# A minibinder interface on a Brachybacterium DUF559 protein

A helical tryptophan, with a phenylalanine and a leucine nearby, marked the binding site on the target, a DUF559 domain-containing protein from Brachybacterium. A 77-residue minibinder laid its four strands across this mostly helical surface, and each trial made one substitution in the running best. All structures and effects on binding were computed, and none was measured experimentally.

Target sequence: MRSWPDRDPVAELELTLEHAGRCLPVRDAAILFESALNKGLLTWHVAQRIVSGLPSSRRRQLARVSPLAESGTETAVRWWLESLHVPVTPQVVVPGVGRVDLKLGQNWIIECDSVQFHDNPRQYHLDRARDLQQQARRYTVTRLTWEQVFLDWERTSELLLTILRRREHRRPLAS

Starting binder sequence: SSKYEVVKELAHGKGVLTLLKIRDKKTGKIAYALLLFDPQGNVYVIEAETIEEIIEKVPEKYREFVKKVLRKRGLIK

Structure prediction before any mutation:
């Protein structure tokens, strides 16, 4: 759902994205671009046009902007992992589980904005069934909230780094 | 293109909140624009003539978060 102060506020969104592309820390800018894309507020062609109008160093930094992310939380985590040169694949269909937000290595799934307070009891049941499928298949699953990513990132990223350093995500699933 | 130009960025909060001071290109009038992404993935673009009016237009459940960010930047009491 989107909320705008007038009938066609697209110009203010583009103004804000142009500023973000030029001036904000790269990850913050990426979050804004990718969030606007995933909400249908901005077409891919318009996003590419805005990025192409930026100074060359900013264009290179923002070349990784992608229409695939389904939340700003997912974007924030993915861009951080990529900045560390950690291979991460967004929006992967995992056999027997379904589509996951981020997959690292062979067995580590990171789900972003996994909202536990859905108003829909059927969706809650489906989420729990999916959790069991992931566990049965020996995936390591990390669920991150918006608050962990945007309000408590220093602590959250320290914990994620601890997990990364163990390199357990490289463990083969088959045994 | 927008009828506004950016005067300066007043605040940003890790990609989920951006507050800009903007100017109407024809009249020179000053206004403010807030871009806010919420935990449900909704995007709010709020324009107003004062920062206080921006805060009034923010959905009530995010108002204290927005105030906290702006207060930290010295933009409100």
């Amino acid at each position: 759902m989107r909320s705008w102060p007038d009938r066609d506020p697209v110009a203010e969104l583009e103004l804000t994205l142009e500023h973000a592309g030029r001036c904000l820390p790269v990850r913050d800018a990426a979050i804004l671009f990718e969030s606007a894309l995933n909400k249908g507020l901005l077409t891919w062609h318009v996003a590419q046009r805005i990025v192409s109008g930026l100074p060359s160093s900013r264009r290179r930094q923002l070349a990784r902007v992608s229409p695939l992310a389904e939340s700003g939380t997912e974007t924030a985590v993915r861009w951080w992992l990529e900045s560390l040169h950690v291979p991460v694949t967004p929006q992967v269909v995992v056999p027997g589980v379904g589509r996951v937000d981020l997959k690292l290595g062979q067995n580590w799934i990171i789900e972003c904005d996994s909202v536990q307070f859905h108003d829909n009891p059927r969706q809650y049941h489906l989420d729990r069934a999916r959790d069991l499928q992931q566990q049965a298949r020996r995936y390591t699953v990390t669920r991150l909230t918006w608050e962990q990513v945007f309000l408590d990132w220093e602590r959250t990223s320290e914990l994620l780094l601890t997990i990364l350093r163990r390199r357990e995500h490289r463990r083969p699933l088959a045994s | 293109s927008s009828k506004y130009e950016v005067v300066k960025e007043l605040a940003h909060g890790k990609g989920v909140l951006t507050l800009l001071k903007i100017r109407d290109k024809k009249t020179g009038k000053i206004a403010y624009a807030l871009l806010l992404f919420d935990p449900q993935g909704n995007v709010y673009v709020i324009e107003a003539e004062t920062i206080e009016e921006i805060i009034e237009k923010v959905p009530e459940k995010y108002r204290e978060f927005v105030k906290k960010v702006l207060r930290k930047r010295g933009l409100i009491k």

## The binder's sheet and an adjoining loop

The first trial made Asn42Tyr on the binder's fourth strand, where the asparagine had rested against target Met1. The binder carrying it was predicted to underperform the starting design in binding the target. It could not be placed reliably, so no new contacts were available to explain the result. The starting design remained the running best.

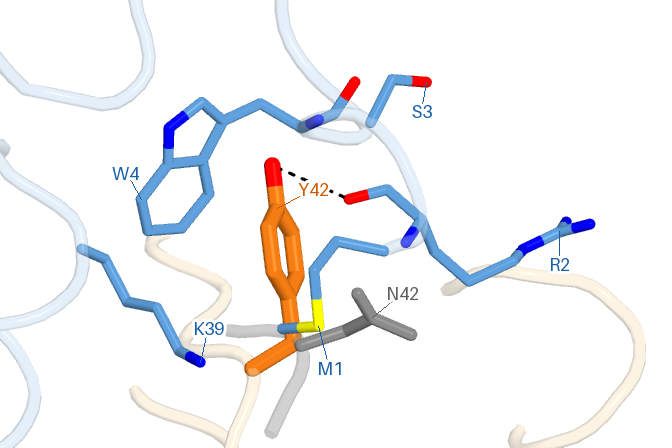
Asn42Tyr near target Met1, Ser3, Trp4 and Lys39, with the old side chain in gray, the new one in orange and target residues in blue. Only one of the repeated predictions is pictured each time, with dashes for its possible hydrogen bonds; the text goes by what most predictions agree on, which may be fewer bonds.

Gly15Ile put a branched side chain on a binder loop, where the glycine had only grazed target Asp28, Ile31 and Leu32. Incorporating it reduced predicted affinity, and Gly15 stayed. The variant's position on the target was uncertain. There may have been too little room for a side chain, or the loop may have needed a backbone shape that glycine adopts most easily.

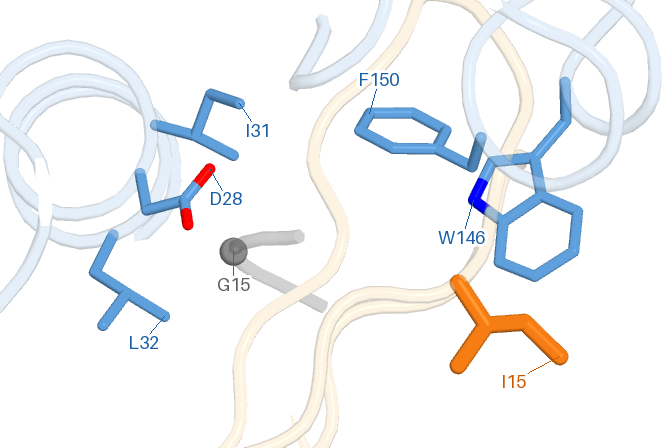
Gly15Ile, with the variant overlaid on the earlier design's pose, near target Asp28, Ile31, Leu32, Trp146 and Phe150.

Leu35His changed a third-strand residue that had nestled against target Leu13, Thr16 and Leu32. As a result, computed affinity decreased, and the leucine was retained. No dependable bound arrangement emerged. A polar imidazole ring was probably a poor replacement for an aliphatic side chain among these largely nonpolar neighbors.

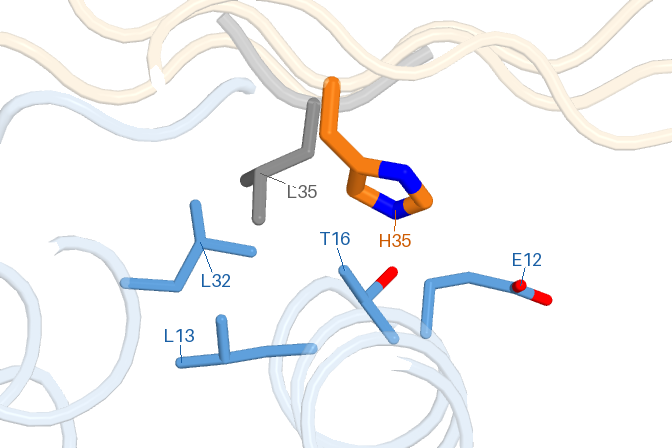
Leu35His with target Glu12, Leu13, Thr16 and Leu32.

Asp38Pro altered the end of the same strand, where the aspartate had made only glancing contact with target Trp146. Relative to the running best, modeled binding deteriorated, and the substitution was dropped. The complex was too uncertain to show new contacts. Proline lacks an amide hydrogen and restricts the backbone, so it may have distorted the strand.

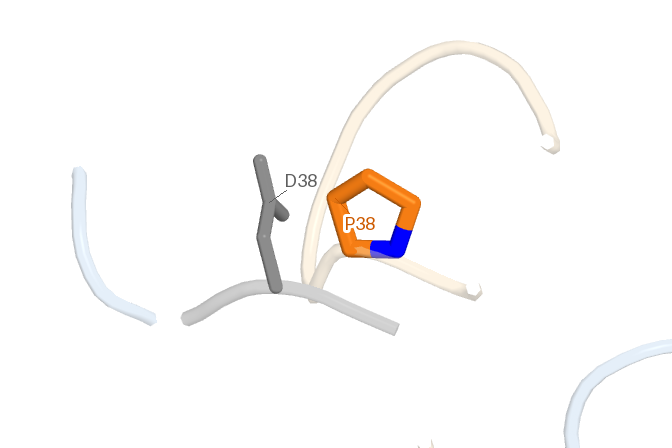
Asp38Pro on the binder, with no target residue close enough to be drawn.

## The binder's N-terminal segment

Val6Tyr enlarged a first-strand residue that had leaned on target Leu15. Per the model, binding moved downward from the running best, which kept its valine. The variant had no trustworthy placement, though one plausible reading was that the phenol ring was too large for the space beside that leucine.

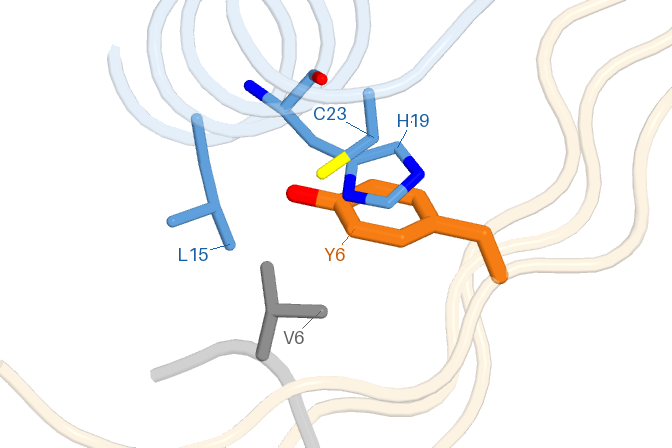
Val6Tyr, with the variant overlaid on the earlier design's pose, near target Leu15, His19 and Cys23.

Ser1Ile made the binder's first residue hydrophobic, where the serine had just brushed target Ala11. This binder roughly matched the running best in predicted binding and was not carried forward. The isoleucine touched the same alanine just as lightly, suggesting that the chain end lay too far out to bury much surface.

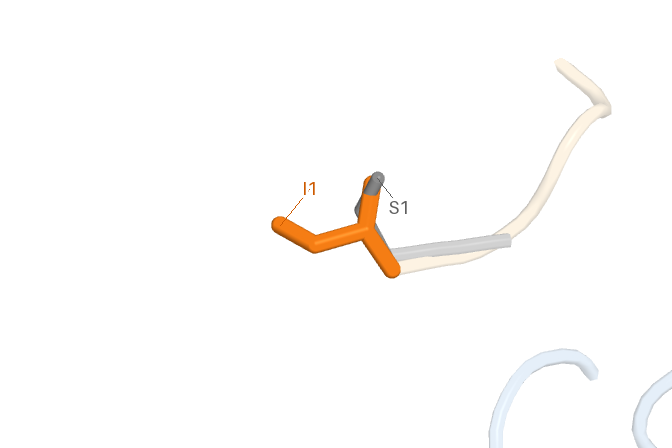
Ser1Ile on the binder, with no target residue near enough to appear.

Val6Ala trimmed the binder valine that lay against target Leu15 to a methyl side chain. Incorporating it lowered expected affinity, so Val6 stayed. This variant could not be positioned with confidence either. Since both a larger and a smaller residue had fared worse, the position seemed to suit valine's intermediate size, and perhaps its preference for strands.

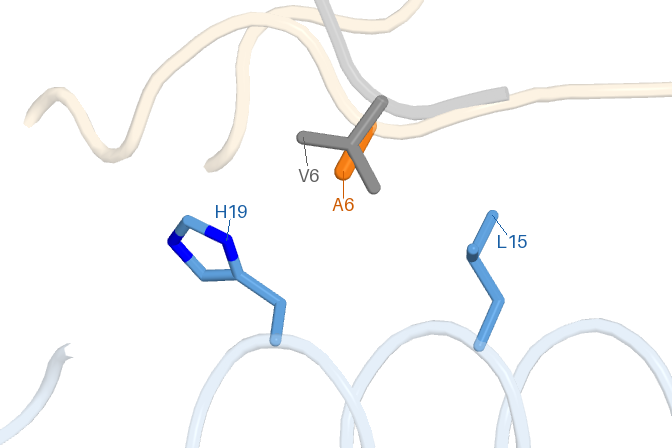
Val6Ala beside target Leu15 and His19.

## The target surfaces around Leu151 and Thr16

Gly13Phe added an aromatic ring at the end of the binder's first strand, where the glycine had made no consistent contact with the target. Predicted affinity increased greatly as a result, and the variant became the running best. Phe13 settled against target Leu151. Elsewhere, binder Lys14 gained a hydrogen bond to the backbone of target Phe150, and binder Glu47 formed a salt bridge with target Arg7. The ring probably covered exposed hydrophobic surface and may also have steadied the neighboring binder loop.

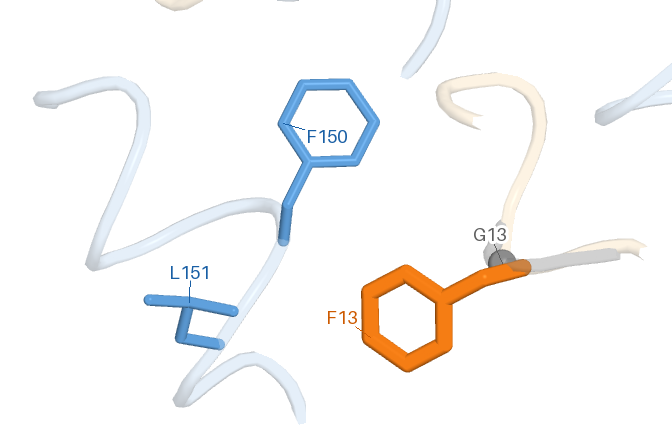
Gly13Phe beside target Phe150 and Leu151.

Phe65Glu placed a charge on the binder's second helix, where the phenylalanine had lightly touched target Trp146 and Leu151. Compared with the running best, computed binding deteriorated, and Phe65 was kept. The glutamate found no lasting partner on the target. Binder His12 lost contact with target Pro25, while binder Glu47 gave up its salt bridge to target Arg7 and lay against target Glu12. A carboxylate likely suited this nonpolar patch poorly, and losing the ring may have loosened the binder's own packing.

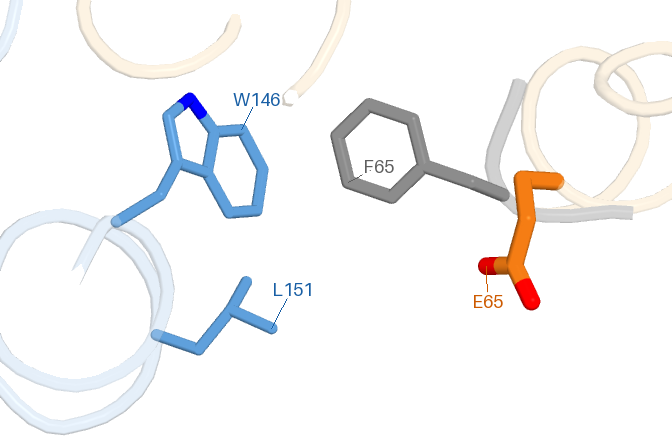
Phe65Glu near target Trp146 and Leu151.

Thr18Leu lengthened a second-strand side chain that had met only target Thr16. In the model, binding moved upward, and the substitution joined Phe13 in the running best. Leu18 kept the old contact and also reached target His19, Leu24 and Leu32. The longer, nonpolar side chain apparently filled space that threonine had left open.

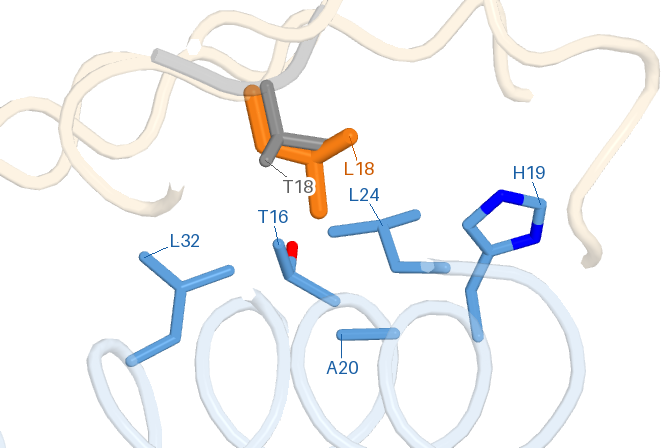
Thr18Leu among target Thr16, His19, Ala20, Leu24 and Leu32.

Phe13Gly removed the binder ring that had covered target Leu151, this time with Leu18 present. The resulting binder was predicted to underperform the running best by a wide margin, so Phe13 stayed. The glycine had no stable contact with the target, and binder His12 lost a hydrogen bond to target Asp28. The ring thus appeared to matter with either threonine or leucine at binder position 18.

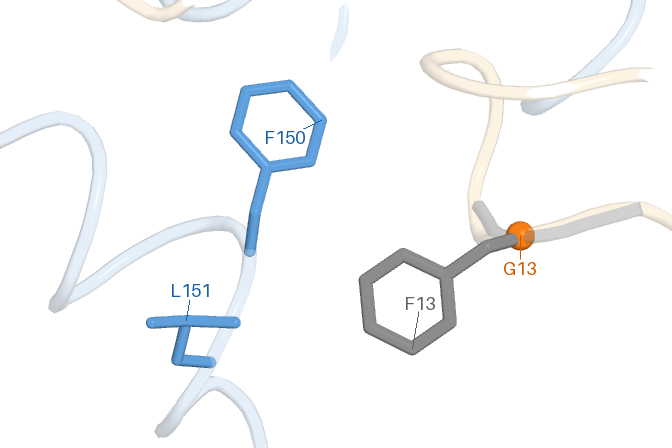
Phe13Gly next to target Phe150 and Leu151.

## The target surfaces around Trp146 and Ser35

Pro39Asp changed a binder loop residue that had rested on target Trp146. Incorporating it left predicted affinity about the same, and the running best kept its proline. The aspartate still lay against the tryptophan, but it also came near the like charge of target Glu147. The preserved contact may explain the tolerance, with solvent perhaps softening the repulsion.

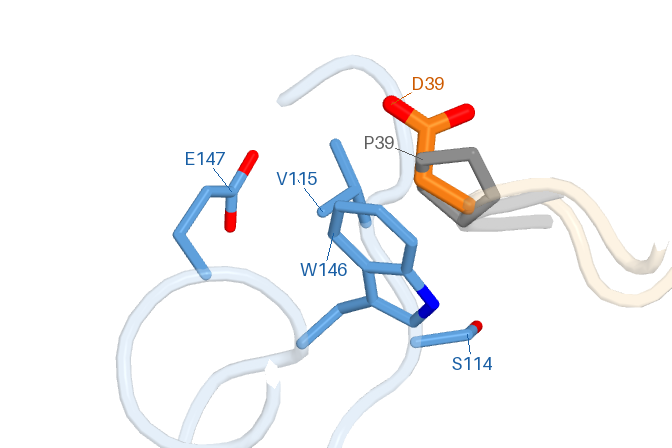
Pro39Asp with target Ser114, Val115, Trp146 and Glu147.

Val16Trp introduced a bulky indole on the second strand, where the valine had fitted against target Trp146 and Phe150. As a result, modeled affinity decreased, and the substitution was set aside. Trp16 kept contact with target Trp146 but not Phe150, and binder His12 lost its hydrogen bond to target Asp28. Binder Phe37 newly reached target Ala36, and binder Pro39 gained a backbone hydrogen bond to target Ser114. These scattered changes suggested that the indole was too large to fit without shifting the interface.

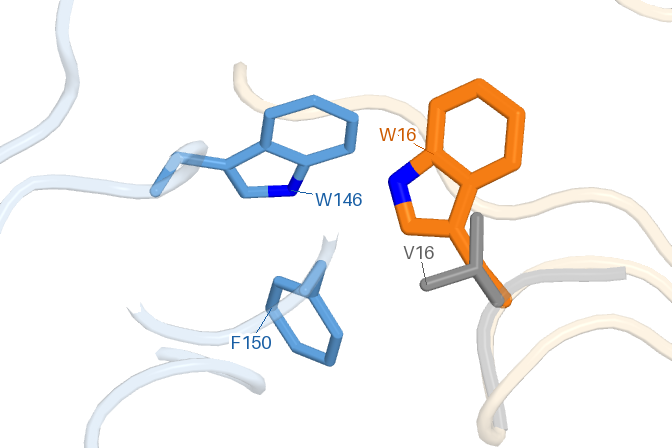
Val16Trp beside target Trp146 and Phe150.

Phe37Val shrank a third-strand residue that had pressed against target Leu32 and Ser35. Relative to the running best, predicted binding improved, and Val37 was carried forward. The valine touched only target Ser35. Binder Gln40 gained a backbone hydrogen bond to target Lys39, while packing was lost between binder Glu9 and target His19 and between binder Val43 and target Lys39. The contacts alone did not clearly explain the gain, though a compact, strand-favoring residue may have let the adjoining loop sit closer.

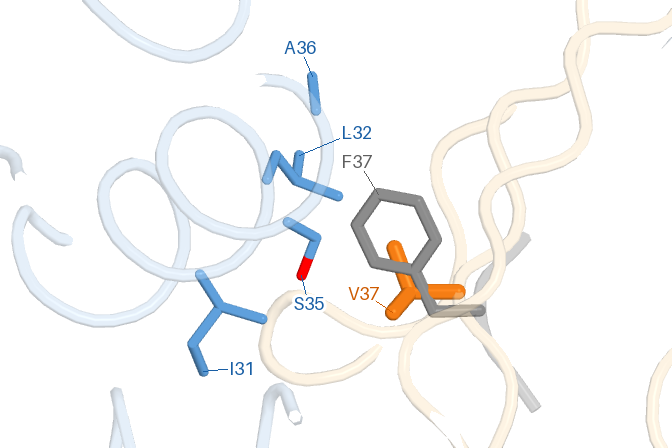
Phe37Val with target Ile31, Leu32, Ser35 and Ala36.

Gly15Leu replaced the binder loop glycine that had skimmed target Asp28, Ile31 and Leu32. Per the model, binding moved sharply downward, and the running best stood. The new leucine lay against target Trp146 instead. Binder Phe13 left target Leu151, and binder Lys14 lost both its packing and its hydrogen bond with target Phe150. Contacts appeared from binder Glu9, Ile22 and Val37 to target His19, Leu15 and Leu32, respectively, but did not compensate. As with isoleucine, the loop seemed unable to take a bulky side chain and stay in place.

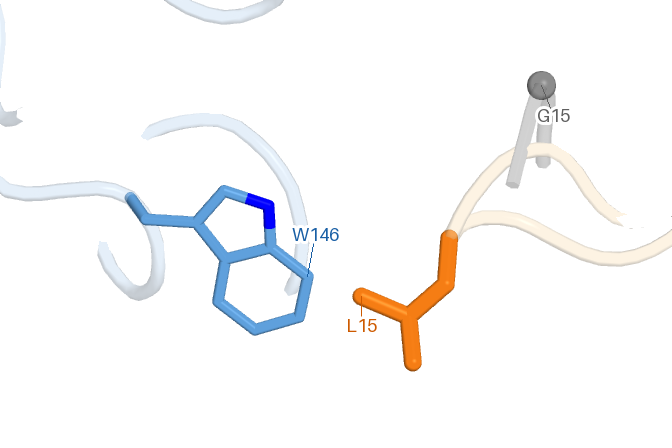
Gly15Leu near target Trp146, with the old binder overlaid on the new pose.

Gln40Arg put a long, positive side chain on the binder loop residue that had formed a backbone hydrogen bond with target Lys39. The binder carrying it was computed to bind about as well as the running best, and Gln40 was retained. Arg40 preserved that bond and added packing and a hydrogen bond with target Gln116, while binder Glu9 regained its packing against target His19. Exposed polar contacts compete with water, which may be why the additions made so little difference.

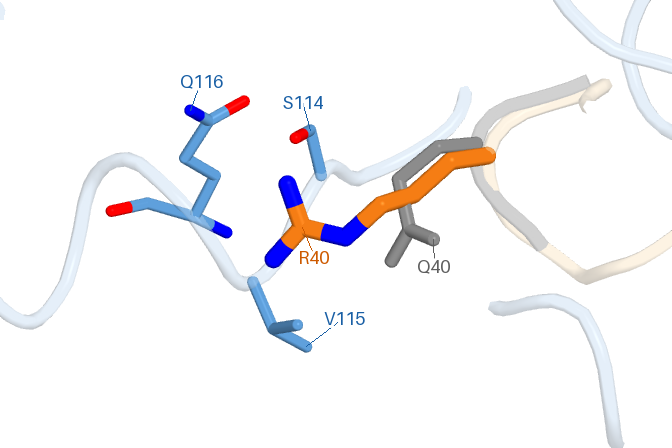
Gln40Arg near target Ser114, Val115 and Gln116.

## The whole interface

The best design overall carried Gly13Phe, Thr18Leu and Phe37Val. It ranked far above the starting design in predicted binding, and its interface was modeled with confidence.

Final binder sequence: SSKYEVVKELAHFKGVLLLLKIRDKKTGKIAYALLLVDPQGNVYVIEAETIEEIIEKVPEKYREFVKKVLRKRGLIK

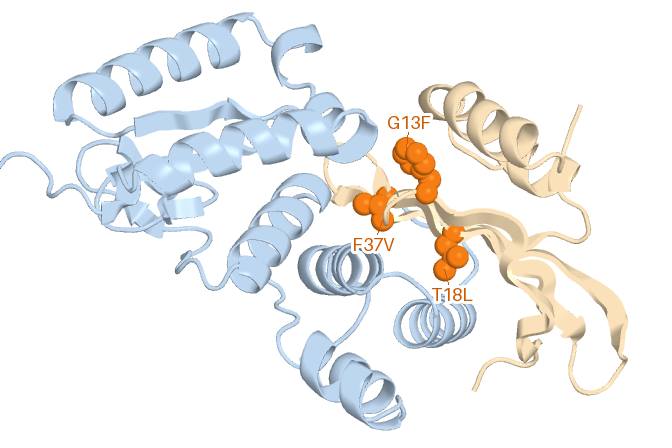
The final complex, with the target in pale blue, the binder in pale orange and the side chains that differ from the start as orange spheres.

The predictions favored a sheet of hydrophobic side chains, each sized to its part of the target. The largest benefit came from an aromatic ring at binder position 13 over target Leu151, next to the hydrogen bond from binder Lys14 to the backbone of target Phe150. Leucines at binder positions 18 and 35 suited the surface around target Thr16 and Leu32 better than the polar alternatives did. Valine was preferred at binder position 6 against target Leu15, at 16 against target Trp146 and Phe150, and at 37 against target Ser35. Binder position 15 was best left as glycine and position 65 as phenylalanine.

On the binder, the predictions disfavored bulk at position 15, large aromatic rings at 6, 16, 37 and 42, alanine at 6, histidine at 35, proline at 38 and a negative charge at 65. They were largely indifferent to the substitutions tried at the N-terminus and at loop positions 39 and 40.